# Fitting a nanobody to an ASCH domain

The site on this ASCH domain-containing protein from Rhizobiaceae poses a problem of mixed chemistry. Its helices and loops set oily side chains beside acids and amides, so a binder must cover nonpolar surface without stranding polar groups that would otherwise bond to water. All structures and binding effects here come from computation, not measurement.

Target: MTQEIGLAEQFIPLINAGVKTATVRMGRRRYEIGPAELVTRKTRIPIMIEHVSFRQFSELTEQDAKLDGFAHRDELLQTLQTFYPSIELSSPVTIVRFIRV

Starting nanobody: QVQLVESGGALVQPGGSLRLSCAASGFKFELFIARWYRQAPGKEREWVAGMIFFIGIKSYEDSVKGRFTISRDDARNTVYLQMNSLKPEDTAVYYCNVISYNDYWGQGTQVTVSS

In silico complex, binder last:
Amino acid sequence: MTQEIGLAEQFIPLINAGVKTATVRMGRRRYEIGPAELVTRKTRIPIMIEHVSFRQFSELTEQDAKLDGFAHRDELLQTLQTFYPSIELSSPVTIVRFIRV
Amino acid sequence: QVQLVESGGALVQPGGSLRLSCAASGFKFELFIARWYRQAPGKEREWVAGMIFFIGIKSYEDSVKGRFTISRDDARNTVYLQMNSLKPEDTAVYYCNVISYNDYWGQGTQVTVSS
Repeated sequence: MTQEIGLAEQFIPLINAGVKTATVRMGRRRYEIGPAELVTRKTRIPIMIEHVSFRQFSELTEQDAKLDGFAHRDELLQTLQTFYPSIELSSPVTIVRFIRV
Repeated sequence: QVQLVESGGALVQPGGSLRLSCAASGFKFELFIARWYRQAPGKEREWVAGMIFFIGIKSYEDSVKGRFTISRDDARNTVYLQMNSLKPEDTAVYYCNVISYNDYWGQGTQVTVSS
């Protein structure tokens, strides 16, 4: 019933500080606007998904990075390449915008 | 409580080098993310360099690539910014930002690059 989105535990402080209000996932993933949870190994954080959009990896912007809690586009891109070693410039990505409830 | 203290800012001639330090106290835990920002008079604060410790990446703003290096010393709970080949446009107050349990900021250290 409740949608789950994985989160590396070390990103929780960015959620708590209110600087991370989006997440980027490799692939064209299906999410519904409404209730969800950010899930780490130890913690579940209730959120409300407000928007879902799709881009190619190469199309990610500085704004996408800032909303995801990164200081710069390069931080976002390198992080995604670390989590998704097979990611390519044309790879689809899903951007999920949310608020904490 | 956690305190971040930047140091190492100075007046230096163009082409010179400085090493900024950001010492954290009140946590001897994993530093998850460290960043350096700078703010020149009359400008917005801008990101300079970042390090995401738990996935091992470093990144730099284009104008400082090859000249600046971010690093850490876990034993001293300190983050560094090594600044080489300094230019007048690097003149700014430099701020340390650290993510651990919370988002922490230092008070800044002045770097002035002038003849």

Residues are numbered sequentially along each chain, not by an antibody scheme. Every change is in the nanobody, mostly in its three binding loops, CDR1 to CDR3. Each variant is built on the current lead and compared with it, beginning with the starting design.

## CDR2 and the helix facing it

With serine 59 to arginine and serine 100 to proline in place, the target is predicted to be engaged far worse than by the current lead. Ser59 only grazes the target's Asp74, Glu75 and Gln78, and Ser100 its Pro13. Arginine might seem suited to those acids, but the variant yields no reliable model of the complex. Either its bulk or proline's constraint on the CDR3 backbone could be responsible.

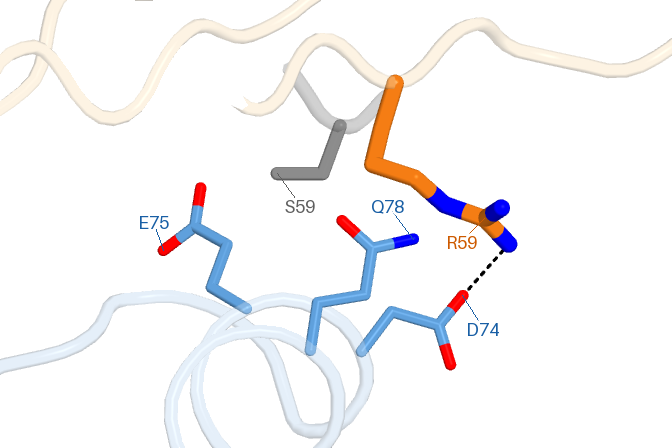
Serine 59 to arginine near the target's Asp74, Glu75 and Gln78, with the old side chain gray, the new one orange and target residues blue. Here and below, any dashes link polar atoms that lie close in one sampled model; the text counts only contacts that most of the models share.

Isoleucine 57 to tyrosine with serine 59 to threonine is worth a look, because it severely impairs predicted binding. Ile57 rests against the target's Gln78, where a long aromatic ring may not fit. The variant cannot be placed with confidence, so there are no new contacts to inspect.

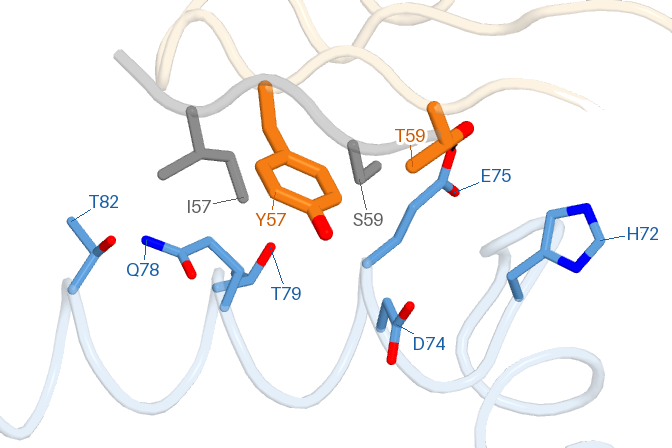
Isoleucine 57 to tyrosine and serine 59 to threonine, with target residues including Asp74, Glu75 and Gln78.

For isoleucine 55 to leucine with serine 59 to threonine, predicted affinity is higher. Leu55 keeps isoleucine's partners on the target, Thr79, Thr82 and Phe83, while Thr59 fits more closely than serine against Asp74, Glu75 and Gln78. Either could help, and both enter the current lead. Since threonine is tolerated here, tyrosine is the likelier culprit in the previous variant.

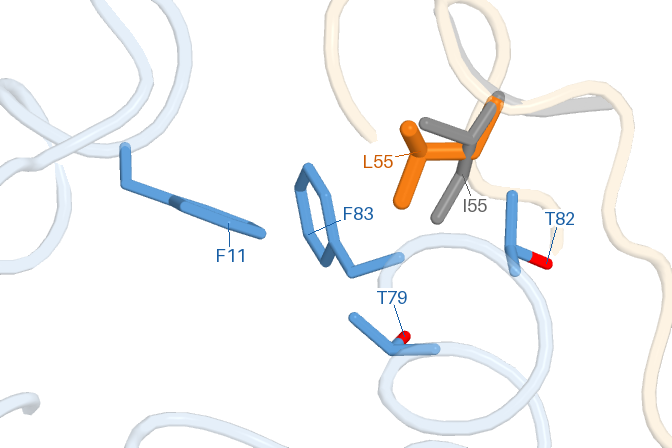
Isoleucine 55 to leucine beside the target's Phe11, Thr79, Thr82 and Phe83.

## CDR1 and its neighbouring loops

Let's talk about phenylalanine 32 to valine with tyrosine 101 to asparagine. The pair helps predicted binding. Phe32 lies against the target's Gln10 and Pro13, whereas the smaller valine covers Pro13 and Leu14. Tyr101 only skims Pro13, but Asn101 nestles against the target's Asn16, hydrogen-bonds to it and makes a backbone-to-backbone hydrogen bond with Ala17.

Elsewhere, Ile33 reaches the target's Leu14, while Leu55 leaves Thr82 and Ile99 leaves Pro13. Matching nonpolar to nonpolar and amide to amide plausibly explains the gain, though the credit cannot be divided. Both changes carry forward.

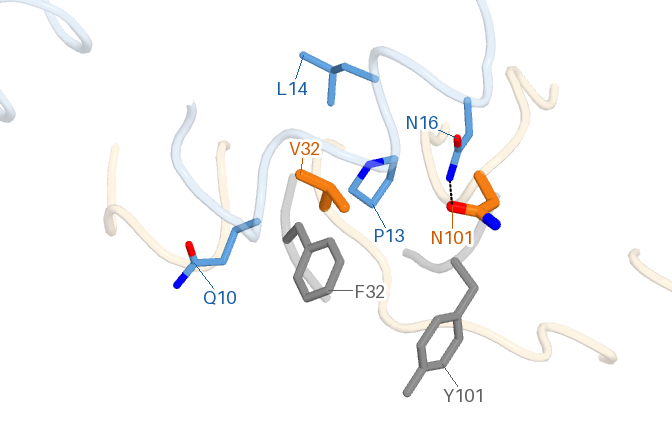
Phenylalanine 32 to valine and tyrosine 101 to asparagine, with the target's Gln10, Pro13, Leu14 and Asn16.

With phenylalanine 53 to leucine in place, the modelled engagement is worse. Neither residue at this CDR2 position touches the target consistently, yet Leu55 loses contact with the target's Thr79. The ring may support the loop's shape, so Phe53 stays.

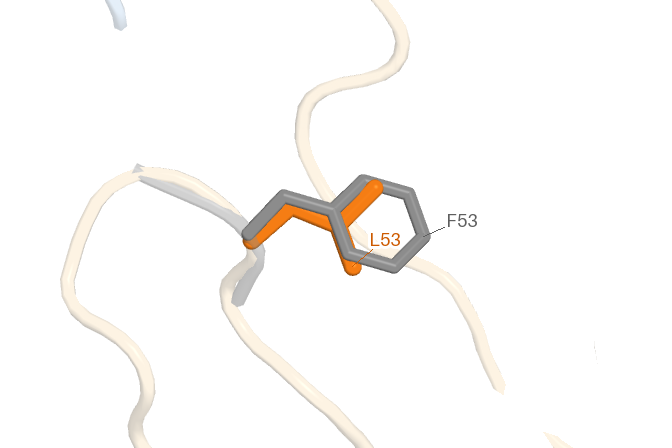
Phenylalanine 53 to leucine, with no target residue close enough to draw.

Arginine 35 to threonine deserves attention because it greatly weakens predicted binding, leaving no dependable model. Arg35 forms a salt bridge with the target's Glu75, lies against Ala71 and hydrogen-bonds to the backbone of Gly69. Threonine has neither the reach nor the positive charge to do this, which probably explains the loss.

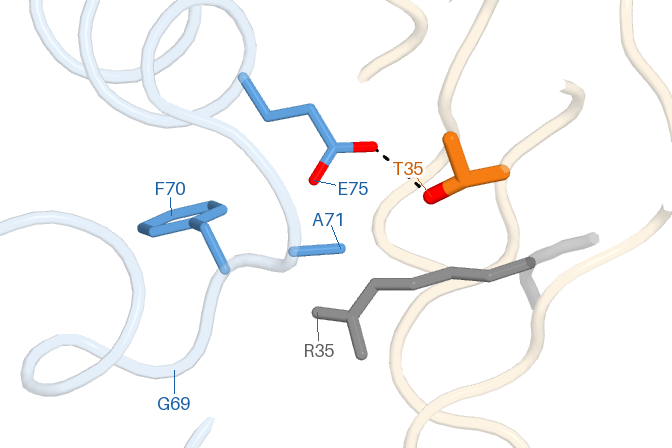
Arginine 35 to threonine facing the target's Gly69, Phe70, Ala71 and Glu75.

For asparagine 102 to leucine in CDR3, predicted affinity is similar. Both side chains merely brush the target's Ala17, so the added nonpolar surface seems to find little to cover. The current lead stands.

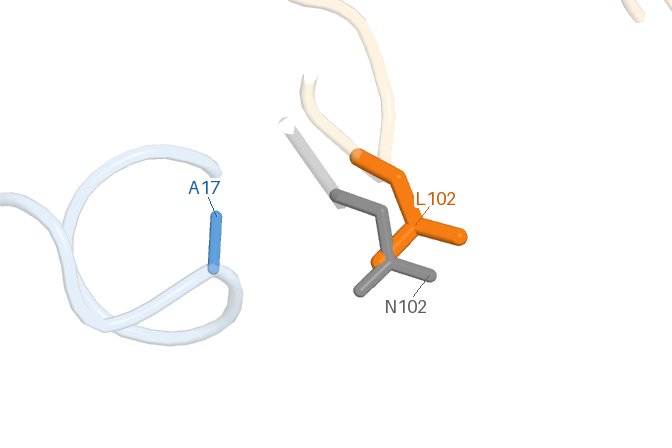
Asparagine 102 to leucine near the target's Ala17.

Consider leucine 31 to isoleucine with alanine 34 to valine. Together they hurt predicted binding and are dropped. Neither position has a lasting target contact before or after, so contacts offer no explanation. Both new side chains branch next to the backbone, which might disturb CDR1.

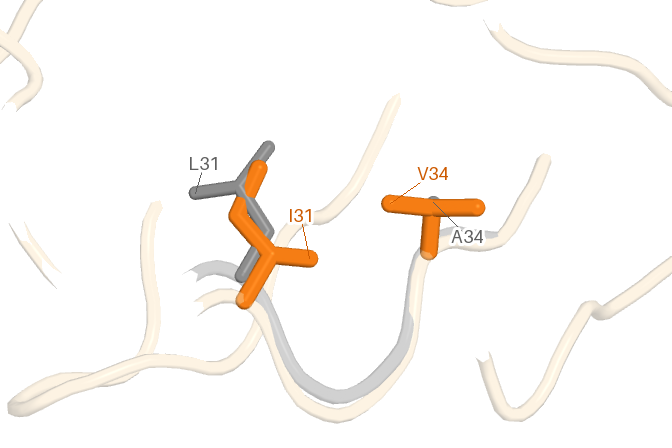
Leucine 31 to isoleucine and alanine 34 to valine, with no target residue near enough to show.

With phenylalanine 29 to aspartate, leucine 31 to isoleucine and threonine 59 to serine in place, the target is predicted to be engaged better. Positions 29 and 31 remain off the interface, and the restored serine only grazes the target's Glu75 and Gln78. Asn101 gains contact with the target's Pro13, but the cause of the improvement is unclear. All three changes carry forward, and the acceptance of Ile31 casts suspicion on Val34 in the previous variant.

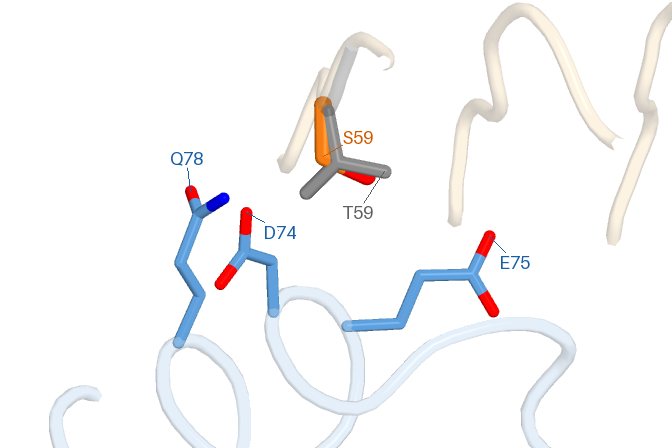
Threonine 59 to serine beside the target's Asp74, Glu75 and Gln78.

Isoleucine 33 to threonine is worth a look, because it improves predicted binding. Threonine gives up isoleucine's contact with the target's Leu14, and Arg35 loses its hydrogen bond to Gly69. In exchange, Val32 settles against the target's Leu14 and Ile99 reaches Val19. The smaller residue may let its neighbours seat better, and Thr33 joins the current lead.

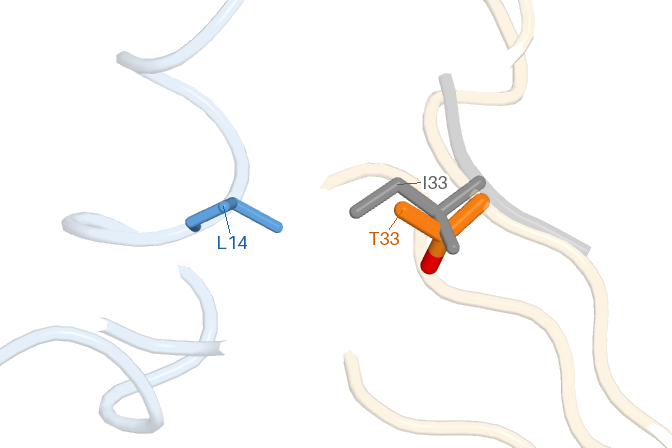
Isoleucine 33 to threonine near the target's Leu14.

## CDR3 and the nonpolar face of CDR2

For phenylalanine 54 to leucine, serine 100 to phenylalanine and asparagine 101 to methionine together, predicted affinity is far lower, and no trustworthy complex emerges. The variant removes a ring from the target's Gln10 and Phe11, adds bulk near Pro13 and discards the amide that bonds to Asn16. Any of these could be costly.

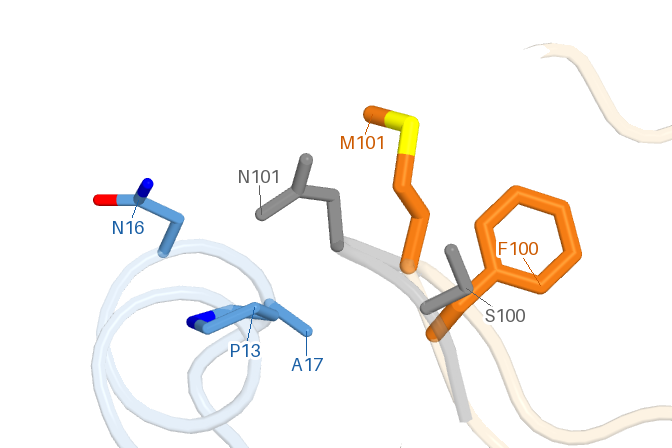
Asparagine 101 to methionine and serine 100 to phenylalanine, with the target's Pro13, Asn16 and Ala17.

Let's talk about arginine 35 to histidine, leucine 55 to phenylalanine and asparagine 102 to methionine. They hurt predicted binding badly. His35 still touches the target's Ala71 but offers Glu75 a hydrogen bond instead of a salt bridge. Phe55 keeps Phe83 and trades Thr79 for Gln10 and Phe11, while Met102 just skims Ala17.

Ile57 gains the target's Thr82, but Asn101 loses its hold on Pro13 and Asn16. The missing charge at 35 fits the earlier threonine result, although the ring at 55 may also displace the binder.

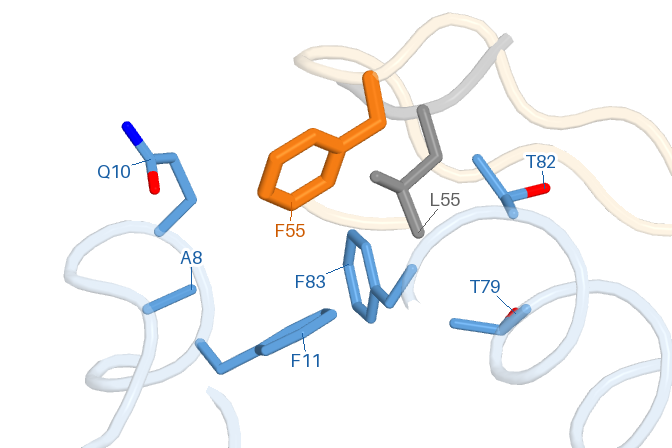
Leucine 55 to phenylalanine among target residues including Gln10, Phe11, Thr79 and Phe83.

With asparagine 102 to glycine in place, the target is predicted to be engaged about as well as by the current lead, which stays. Contact with the target's Ala17 remains marginal. Asn101 loses its backbone hydrogen bond to Ala17, so that bond appears dispensable on its own.

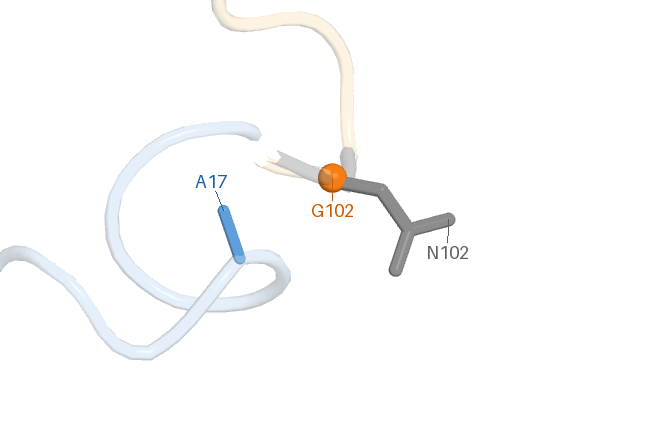
Asparagine 102 to glycine near the target's Ala17.

Serine 59 to aspartate with asparagine 101 to phenylalanine merits a look, because it sharply impairs predicted binding and leaves the binder's placement uncertain. In the current lead, Ser59 hydrogen-bonds to the target's Gln78. Aspartate would bring negative charge near the target's Asp74 and Glu75, while phenylalanine cannot replace Asn101's side-chain bond to Asn16. Both are plausible liabilities.

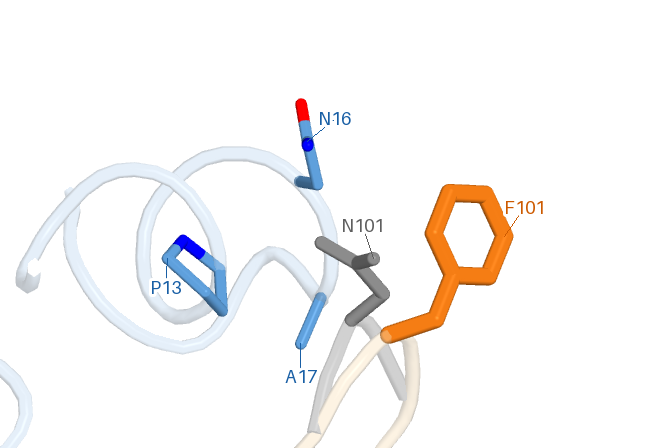
Asparagine 101 to phenylalanine beside the target's Pro13, Asn16 and Ala17.

For leucine 55 to tryptophan with isoleucine 57 to valine, computed affinity is far lower. Trp55 keeps the target's Phe83 but leaves Thr79 for Ala8 and Phe11, and Val57 slides from Gln78 and Thr79 to Thr79, Thr82 and Phe83.

Arg35 regains the target's Gly69 and framework Trp47 meets Asp74 and Glu75, but Ile52 loses Phe70, Ile99 loses Val19 and Asn101 loses Pro13. As with phenylalanine, a large ring at 55 may upset the fit across the interface, though neither ring is tested alone.

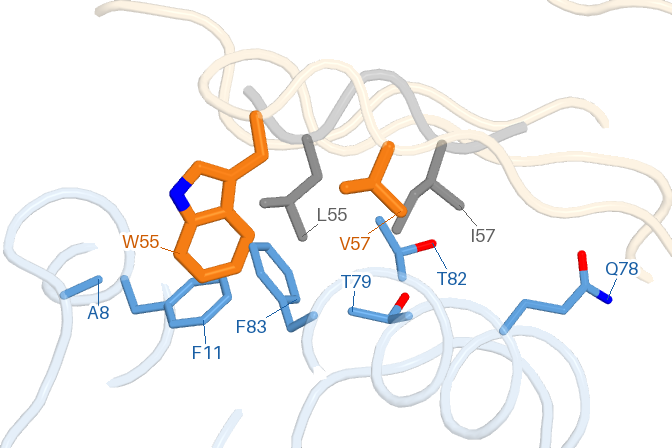
Leucine 55 to tryptophan and isoleucine 57 to valine, with target residues including Phe11, Gln78, Thr79 and Phe83.

Now take serine 59 to asparagine, isoleucine 99 to leucine and serine 100 to valine. They do great harm to predicted binding. Asn59 leans on the target's Glu75 and Gln78 without serine's hydrogen bond. Leu99 loses isoleucine's contacts with Leu14 and Val19, and Val100 finds no stable partner.

The whole binder shifts. Framework Tyr37 bonds to the target's His72 and Trp47 trades Ala71 for Asp74, while Phe54 leaves Phe11 and Leu55 leaves Thr79. The new contacts seem a poor exchange for the nonpolar ones lost.

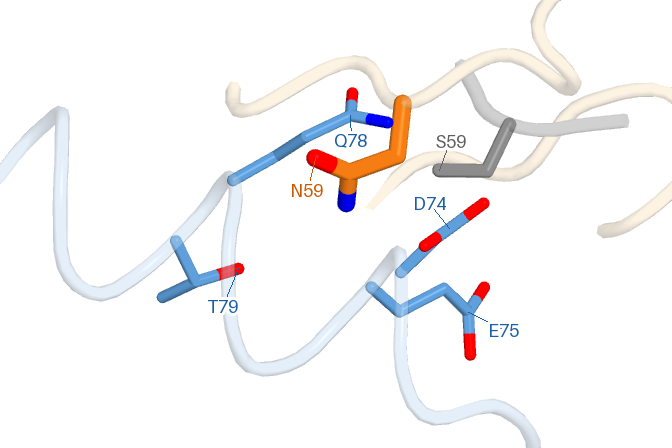
Serine 59 to asparagine near the target's Asp74, Glu75, Gln78 and Thr79.

## Around the edges of the site

With phenylalanine 54 to leucine and aspartate 103 to asparagine in place, predicted engagement is worse. Phe54 covers the target's Gln10 and Phe11, whereas leucine hardly reaches Gln10. Position 103 touches the target's Val19 either way, so the missing ring is the likelier cause.

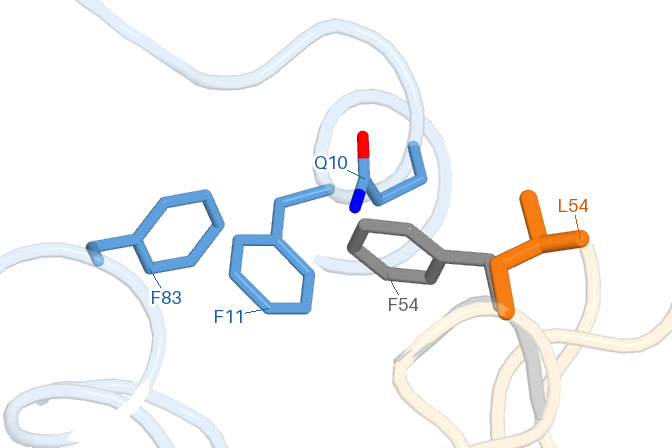
Phenylalanine 54 to leucine with the target's Gln10, Phe11 and Phe83.

Glutamate 30 to proline, asparagine 102 to arginine and aspartate 103 to asparagine are worth a look, because together they leave predicted binding about the same. Position 30 stays off the interface, Arg102 grazes the target's Ala17 and Asn103 keeps Val19. Asn101 loses its contacts with Pro13 and its side-chain partner Asn16 at no evident net cost, a warning against crediting any one bond. Nothing carries forward, but the tolerance of Asn103 further implicates Leu54 in the previous variant.

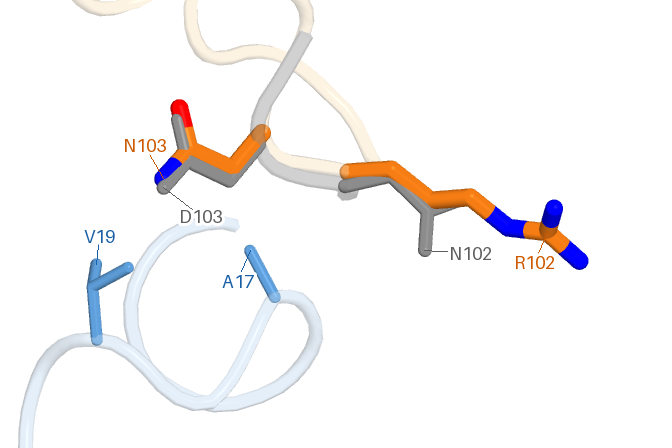
Aspartate 103 to asparagine and asparagine 102 to arginine, near the target's Ala17 and Val19.

For serine 59 to threonine alone, predicted affinity is similar, and serine stays. Threonine exchanges the hydrogen bond to the target's Gln78 for contact with Asp74 and Glu75, and Phe54 picks up Phe83. This even trade suggests that Leu55 drove the earlier gain it shared with Thr59, although the surrounding sequence now differs.

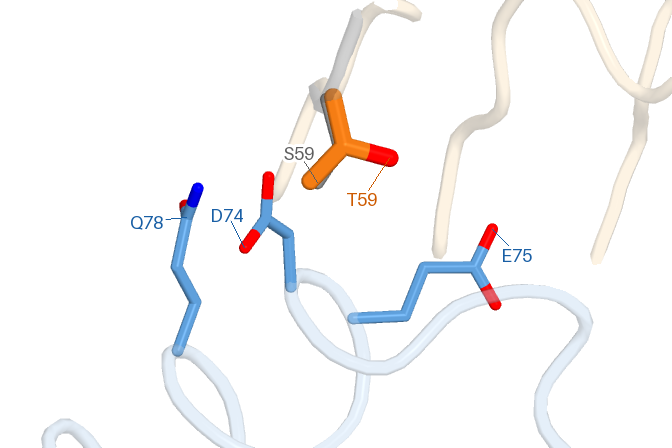
Serine 59 to threonine beside the target's Asp74, Glu75 and Gln78.

## What the target wants from a binder

The best design overall is the lead established by isoleucine 33 to threonine. It differs from the start by Asp29, Ile31, Val32, Thr33, Leu55 and Asn101. Its interface is modelled confidently, and its predicted binding is far better than the starting design's.

Final nanobody: QVQLVESGGALVQPGGSLRLSCAASGFKDEIVTARWYRQAPGKEREWVAGMIFFLGIKSYEDSVKGRFTISRDDARNTVYLQMNSLKPEDTAVYYCNVISNNDYWGQGTQVTVSS

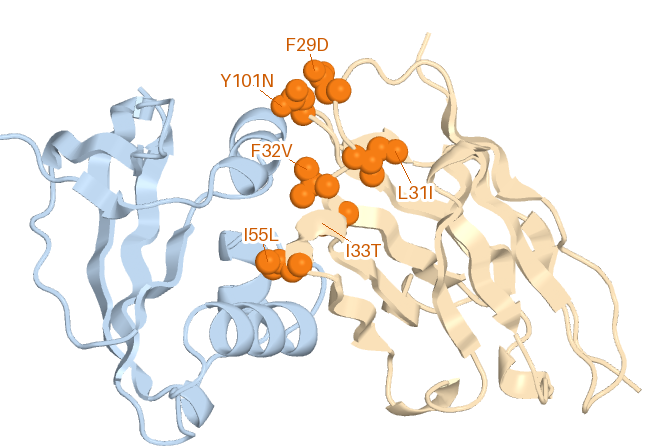
The whole final complex, with the target pale blue, the binder pale orange and side chains that differ from the start as orange spheres.

The predictions favor a long, positive side chain at binder position 35, where arginine pairs with the target's Glu75. Around it they favor closely fitted nonpolar residues: Val32 on the target's Pro13 and Leu14, Ile99 on Leu14 and Val19, Phe54 on Gln10 and Phe11, Leu55 on Thr79 and Phe83, and Ile57 on Gln78 and Thr79. Trp47 and Ile52 cover the target loop from Phe70 to His72, but are never varied.

Small polar residues are preferred elsewhere: threonine at 33, serine or threonine at 59, and asparagine at 101, facing the target's Asn16 and Ala17. Position 102 is permissive, and 103 accepts an acid or an amide.

The predictions argue against replacing Arg35 or trading the rings at 53 and 54 for leucine. Large rings at 55 and 57, larger or charged residues at 59, replacements for Ser100 and nonpolar residues at 101 also look risky, though that evidence comes from combined changes. Throughout, the models appear to reward side chains that let their neighbours sit well more than they reward added bulk.